# Mutating a minibinder against an SMI1/KNR4 family protein

The surface covered by this binder lay across several loops and a stretch of beta strand on an SMI1/KNR4 family protein from Komagataeibacter sucrofermentans. It combined leucines, two adjacent tyrosines, charged side chains and exposed backbone.

Target sequence: MSGTGSVIELKKFLVENGALFTPASEDDILALERDVNFPVSEDYKFYLKEFGTILFKDRETYGLGVPETYYLNVLHAYQALQRVPEFPGTMLPLAGSGDGAWYLYDNEERKVFSWQIAGIAENIEKSMLDFLQFFLGLA

Starting binder, 69 residues: SETRLARELRRFFRERNSSPSAQFMVQQLVEAVKRGNPEAVRIIMERLIKYGGFSPEDVEELMAIIESN

A model of the two together, with the target as the first chain:
């Protein structure tokens, strides 16, 4: 999948159709890496810097560029999910998928997984860009 | 200098002891109104009630403040 060009086209479309973003700073990202104690991928950094969080129609994504206790703050959500024993603790919540399920991002594999609290995380074979197009109803 | 909207919002927050997250959500609401995005406005209003600690009456007052400025 084309990287930067496709993200730029996605961002343009979202802006033109009224999406709201909260772009994160490099300092926000460094703080996240310190608090979760693993590095994030370049794809995830790009997502945080260009978008932070996305509100588009009734769809919301987790991320940064928001206050620490904000409900879409990814660190806040991650810390809550870590209390669940089966949570794959090296993945970050990206969005809720409905009915108590989650989409999680694996920064090492650079892929999105579908996860339910009592279940196993399943790789849905989507990159960050492919996931955003899918989740926001664009693909 | 400070706008009328900013003064009224500061008063609104002070009277309710609003949290930083609640104030951020109101900033998002102001932006959605300015962009003319009624879908975002509706959703943010729902979130203000669910997560921001505002009653429906608070949100109605808030919209009146924003729309009058």
């Amino acid at each position: 999948m084309s990287g930067t060009g496709s993200v730029i086209e996605l961002k343009k479309f979202l802006v033109e159709n009224g999406a709201l973003f909260t772009p994160a700073s490099e300092d926000d990202i460094l703080a996240l890496e310190r608090d979760v104690n693993f590095p994030v991928s370049e794809d995830y950094k790009f997502y945080l810097k260009e978008f932070g969080t996305i509100l588009f129609k009734d769809r919301e994504t987790y991320g940064l560029g928001v206050p620490e206790t904000y409900y879409l703050n990814v660190l806040h959500a991650y810390q809550a999910l870590q209390r669940v024993p089966e949570f794959p603790g090296t993945m970050l919540p990206l969005a809720g998928s409905g009915d108590g399920a989650w989409y999680l991002y694996d920064n090492e594999e650079r892929k999105v997984f579908s996860w339910q609290i009592a279940g196993i995380a399943e790789n849905i074979e989507k990159s960050m860009l492919d996931f955003l197009q899918f989740f926001l109803g664009l693909a | 200098s400070e706008t009328r909207l900013a003064r009224e919002l500061r008063r609104f927050f002070r009277e309710r002891n609003s949290s930083p997250s609640a104030q951020f959500m109101v900033q998002q609401l102001v932006e959605a109104v300015k962009r003319g995005n009624p879908e975002a406005v509706r959703i943010i209003m729902e979130r203000l009630i669910k997560y921001g600690g505002f009653s429906p009456e608070d949100v109605e007052e808030l919209m009146a403040i924003i729309e009058s400025n």

All structures were computed, and each outcome reflects a prediction about the interface rather than a measured affinity.

The binder met the target mainly through its second and third helices. A script chose the mutations, and each candidate was compared with the parent sequence, the best design up to that point. Residues belong to the binder unless identified as the target's.

## Phe24 to Leu and Arg47 to Glu

Phe24, in helix 2, rested against target Thr22, Val66, Pro67 and Tyr70. Arg47, in helix 3, formed a salt bridge with target Glu60 and touched target Tyr71. The pair of mutations was predicted to be strongly deleterious, and no reliable binding mode emerged. Losing the ring and placing like charges together could both have contributed.

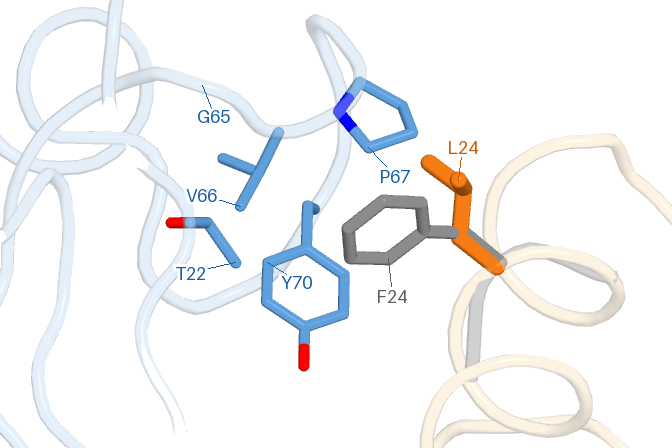
Phe24 (gray) to Leu (orange), overlaid on the parent's pose, with target Thr22, Val66, Pro67 and Tyr70 in blue. Only one of the repeated predictions is pictured each time, with dashes for its possible hydrogen bonds; the discussion ignores those that don't recur across predictions.

## Ile44 to Ala

Ile44, in helix 3, lay against target Leu55. Shortening it was predicted to be neutral, so the parent sequence stayed. Ala44 only grazed target Leu20, and Ser21 and Asn37 lost hydrogen bonds. New contacts, from Glu39 to target Asn17 and Gly18 and from Ala40 to that same glycine, may have compensated.

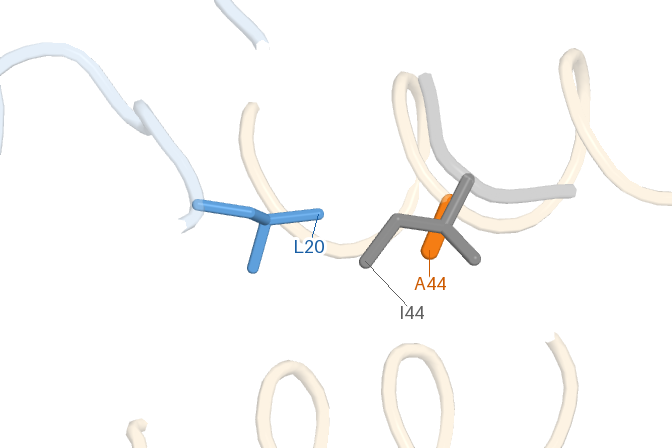
Ile44 to Ala near target Leu20, with the parent overlaid on the new pose.

## Ser21 to Trp and Ile44 to Tyr

Ser21, in helix 2, hydrogen-bonded to target Thr69 and the backbone of target Tyr70, while Ile44 contacted target Leu55. The prediction was strongly deleterious, with no dependable placement of the binder. Either bulky ring may have crowded the interface.

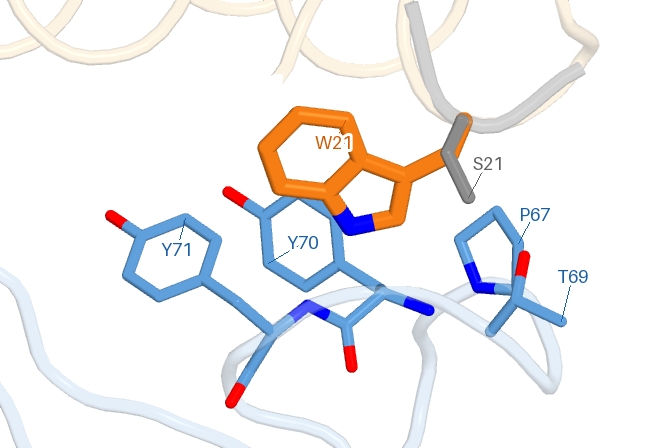
Ser21 to Trp, overlaid on the parent's pose, beside target Pro67, Thr69, Tyr70 and Tyr71.

## Phe24 to Tyr and Glu31 to Lys

Phe24 sat among target Thr22, Val66, Pro67 and Tyr70, whereas Glu31, further along helix 2, just brushed target Leu20. This candidate was predicted to be deleterious, and its docking was uncertain. Burying a hydroxyl without a partner can be costly, but this candidate alone could not separate that from the charge reversal.

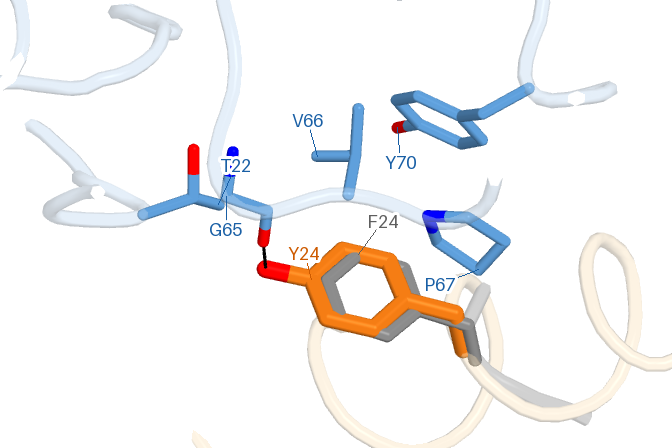
Phe24 to Tyr among target Thr22, Val66, Pro67 and Tyr70.

## Ser21 to Glu

Glutamate replaced the serine that bonded to target Thr69 and Tyr70. The predicted effect was neutral, and the mutation was not kept. Glu21 bonded to and packed against target Thr69 but let go of target Tyr70. Added contacts, Glu31 with target Leu20 and Ala40 with target Leu55, perhaps balanced the loss.

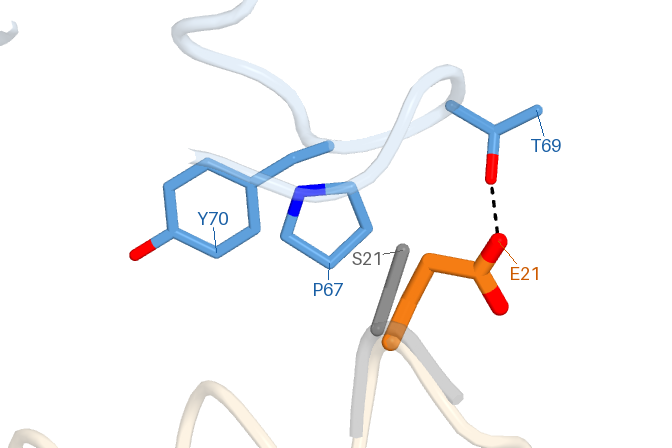
Ser21 to Glu beside target Pro67, Thr69 and Tyr70.

## Ser21 to Asp and Ile43 to Leu

Ser21 engaged target Thr69 and Tyr70, and Ile43, in helix 3, leaned on target Asp58. Together the mutations were predicted to be beneficial, and this candidate became the parent sequence. Asp21 kept the hydrogen bond to target Thr69 and packed against both loop residues. Leu43 reached target Leu55 as well as Asp58, and Glu31 met target Leu20. Better packing at either mutated site could explain the gain.

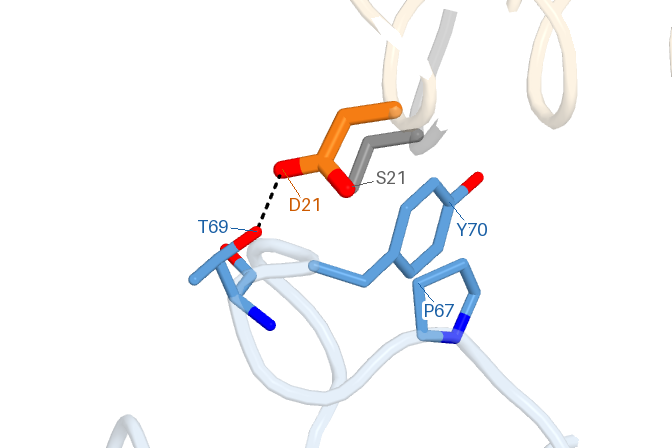
Ser21 to Asp beside target Pro67, Thr69 and Tyr70.

## Phe24 to Trp

The ring contacting target Thr22, Val66, Pro67 and Tyr70 was enlarged, with a deleterious predicted result. Trp24 retained those partners and Arg47 gained a hydrogen bond to target Tyr71, but Asp21 and Glu31 lost their packing. The larger ring may have nudged helix 2 out of position.

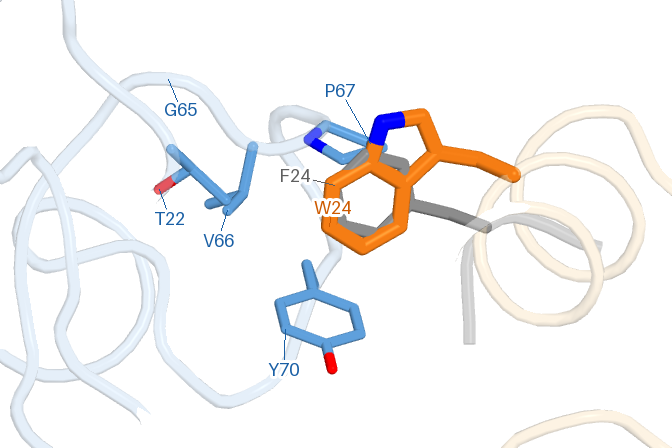
Phe24 to Trp among target Thr22, Val66, Pro67 and Tyr70.

## Ala40 to Leu

Ala40, in helix 3, scarcely reached target Leu55 and Lys57. Leucine was predicted to be beneficial and was carried forward. It settled against target Leu20 and Leu55, probably filling hydrophobic space that a methyl group left open. Gln28 also gained a hydrogen bond to target Tyr70, while Leu43 drew away from target Leu55.

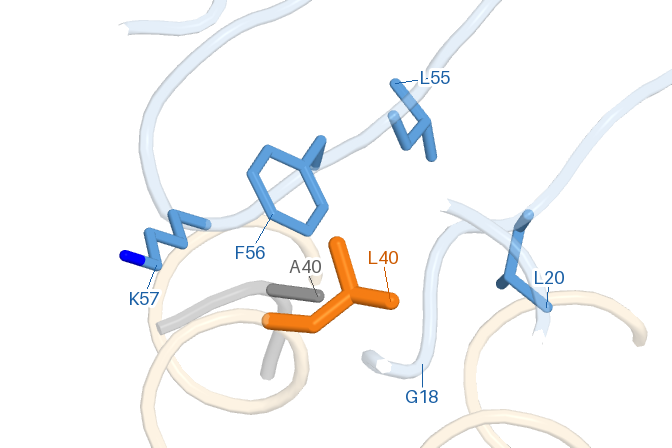
Ala40 to Leu near target Leu20, Leu55, Phe56 and Lys57.

## Tyr51 to Phe

Tyr51, in helix 3, rested on target Tyr71. Removing its hydroxyl was predicted to be neutral, and the parent sequence kept tyrosine. Phe51 made the same contact, suggesting that the hydroxyl added little.

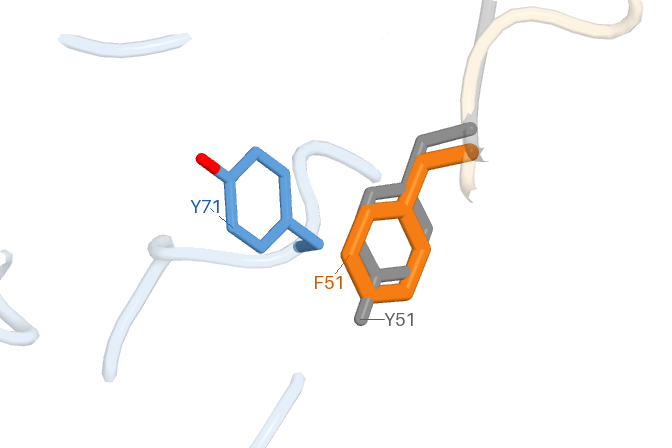
Tyr51 to Phe beside target Tyr71.

## Leu43 to Tyr

Leu43 lay against target Asp58. Tyrosine here was predicted to be deleterious, although it kept that contact and added a hydrogen bond to target Glu60. Arg47 lost its packing on target Tyr71, so the new bond may have come at the expense of a more useful interaction.

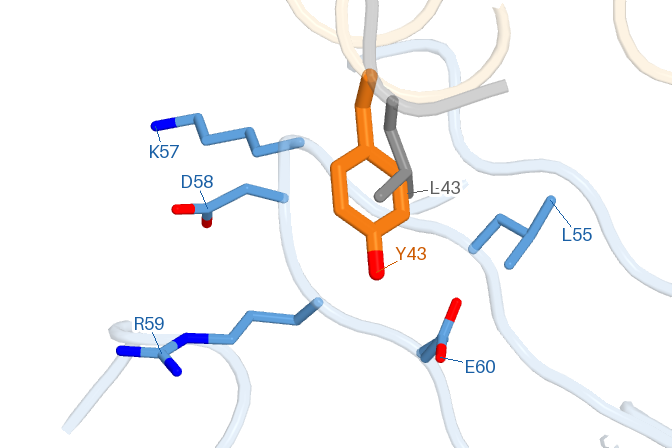
Leu43 to Tyr near target Leu55, Asp58 and Glu60.

## Leu43 to Lys and Ile44 to Gln

Leu43 and Ile44 touched target Asp58 and Leu55, respectively. Making both polar was predicted to be strongly deleterious. Lys43 still met target Asp58, without a salt bridge, and Gln44 hardly reached target Leu55. Phe24 also lost target Thr22, and Asn37 its bond to target Gly18. A less hydrophobic helix face may have seated poorly, though neither mutation was tested alone.

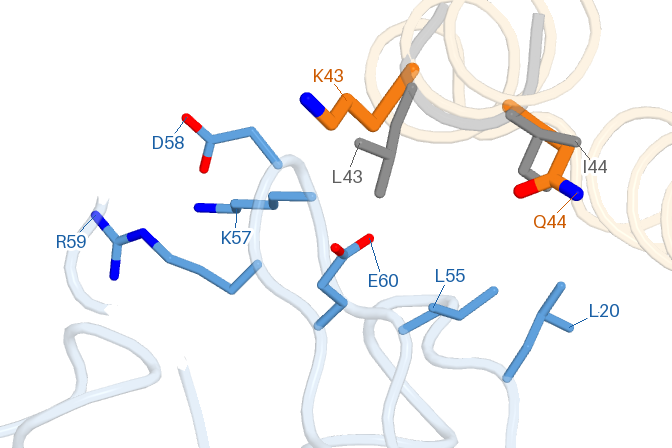
Leu43 to Lys and Ile44 to Gln near target Leu20, Leu55, Asp58 and Glu60.

## Leu40 to Ile

Leu40 spanned target Leu20 and Leu55. Its isomer was predicted to be beneficial and entered the parent sequence. Ile40 contacted target Ala19, Leu55 and Phe56, while the bond from Gln28 to target Tyr70 disappeared. Branching nearer the backbone apparently suited the shape of this patch.

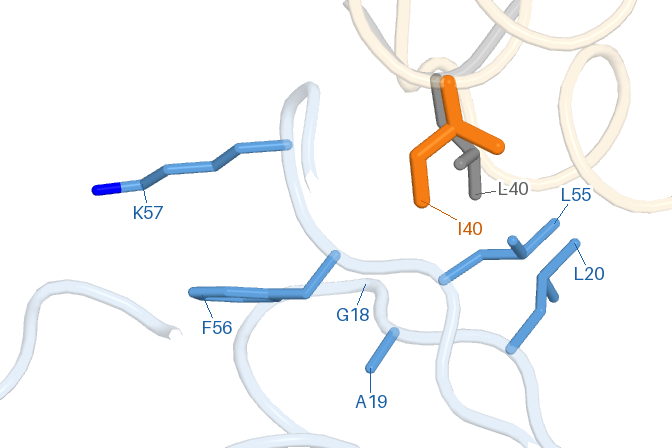
Leu40 to Ile among target Ala19, Leu20, Leu55 and Phe56.

## Ile40 to Leu and Leu43 to Arg

Ile40 nestled against target Ala19, Leu55 and Phe56, while Leu43 now only skimmed target Leu55 and Lys57 through Glu60. A strongly deleterious effect was predicted. Leu40 resumed its earlier contacts, and Arg43 touched target Asp58 without forming a salt bridge. Undoing the previous gain probably explained part of the drop, and arginine may have added to it by bringing positive charge near Arg47.

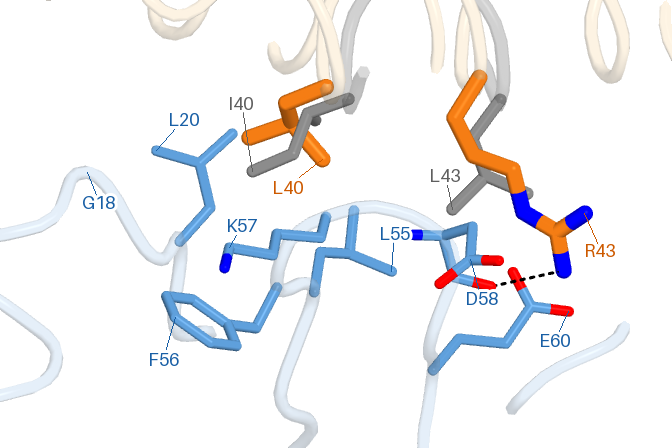
Ile40 to Leu and Leu43 to Arg near target Leu20, Leu55, Phe56 and Asp58.

## Glu31 to Lys

Glu31 lay alongside target Leu20. Reversing its charge was predicted to be neutral, leaving the parent sequence unchanged. Lys31 held the same contact, presumably through its aliphatic stem. This pointed to Tyr24 as the likelier problem in the earlier pairing, although the parent had changed since then.

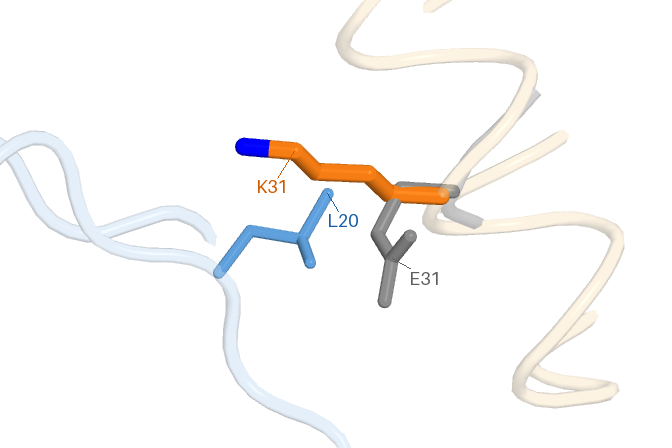
Glu31 to Lys beside target Leu20.

## Tyr51 to Ala

Alanine replaced the ring that rested on target Tyr71. The mutation was predicted to be strongly deleterious. Ala51 had no persistent contact with the target, and a new one between Met25 and target Tyr71 evidently did not compensate. Given the neutral phenylalanine, the ring seemed to be what mattered.

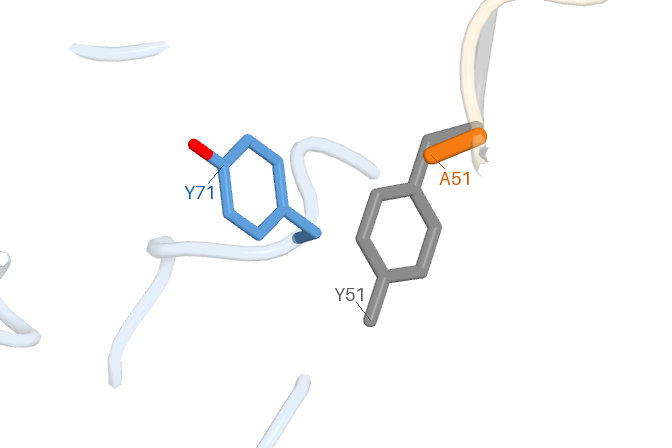
Tyr51 to Ala beside target Tyr71.

## Phe24 to Lys and Arg35 to Ile

Phe24 contacted target Thr22, Val66, Pro67 and Tyr70. Arg35, in helix 2, hydrogen-bonded to the backbone of target Ala19 and lay against target Leu20. This combination was predicted to be strongly deleterious, and the binder could not be placed reliably. A charge in a largely nonpolar site, the loss of a hydrogen-bond donor, or both may have been responsible.

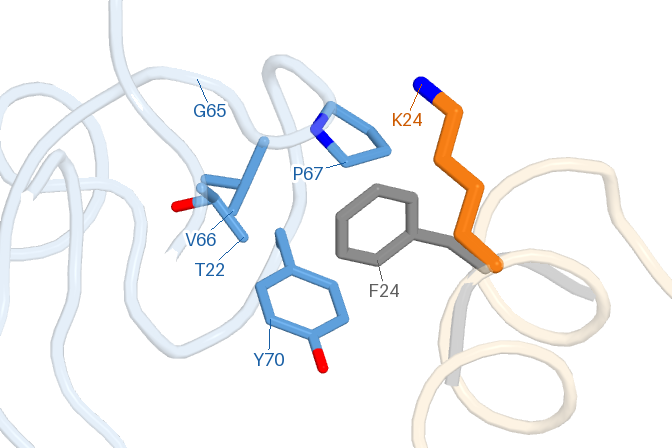
Phe24 to Lys, overlaid on the parent's pose, among target Thr22, Val66, Pro67 and Tyr70.

## The final design

The best design carried Ser21 to Asp, Ala40 to Ile (by way of leucine) and Ile43 to Leu. Together these were predicted to be strongly beneficial relative to the start, and the interface was modelled with confidence.

Final sequence: SETRLARELRRFFRERNSSPDAQFMVQQLVEAVKRGNPEIVRLIMERLIKYGGFSPEDVEELMAIIESN

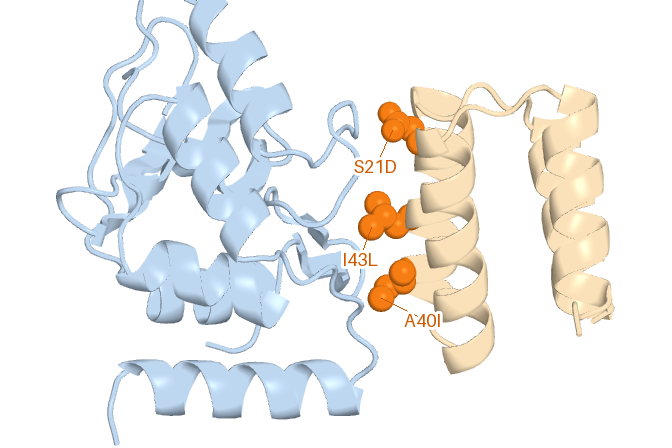
The final complex, with the target in pale blue, the binder in pale orange and side chains that differ from the start as orange spheres.

## What the predictions favored

The predictions favored two aromatic anchors against the target's tyrosine-bearing loop. At position 24, phenylalanine outperformed tryptophan, and every other replacement, each paired with a second mutation, also fared worse. At position 51, either tyrosine or phenylalanine served against target Tyr71.

Near target Leu55, the preference was for aliphatic side chains. Isoleucine led leucine and then alanine at position 40, with leucine at 43 and isoleucine at 44, where alanine was also tolerated. Position 21 accepted serine, glutamate or aspartate, each hydrogen-bonding to target Thr69, although aspartate was tried only alongside Leu43.

Around these sites, the final model retained bonds from Arg35 and Asn37 to the target backbone and the salt bridge from Arg47 to target Glu60, while position 31 tolerated either charge. The predictions argued against removing either aromatic anchor, placing tyrosine at 43, or putting large rings at both 21 and 44. Combinations with a positive charge at 43 also fared poorly, despite the acidic target residues nearby.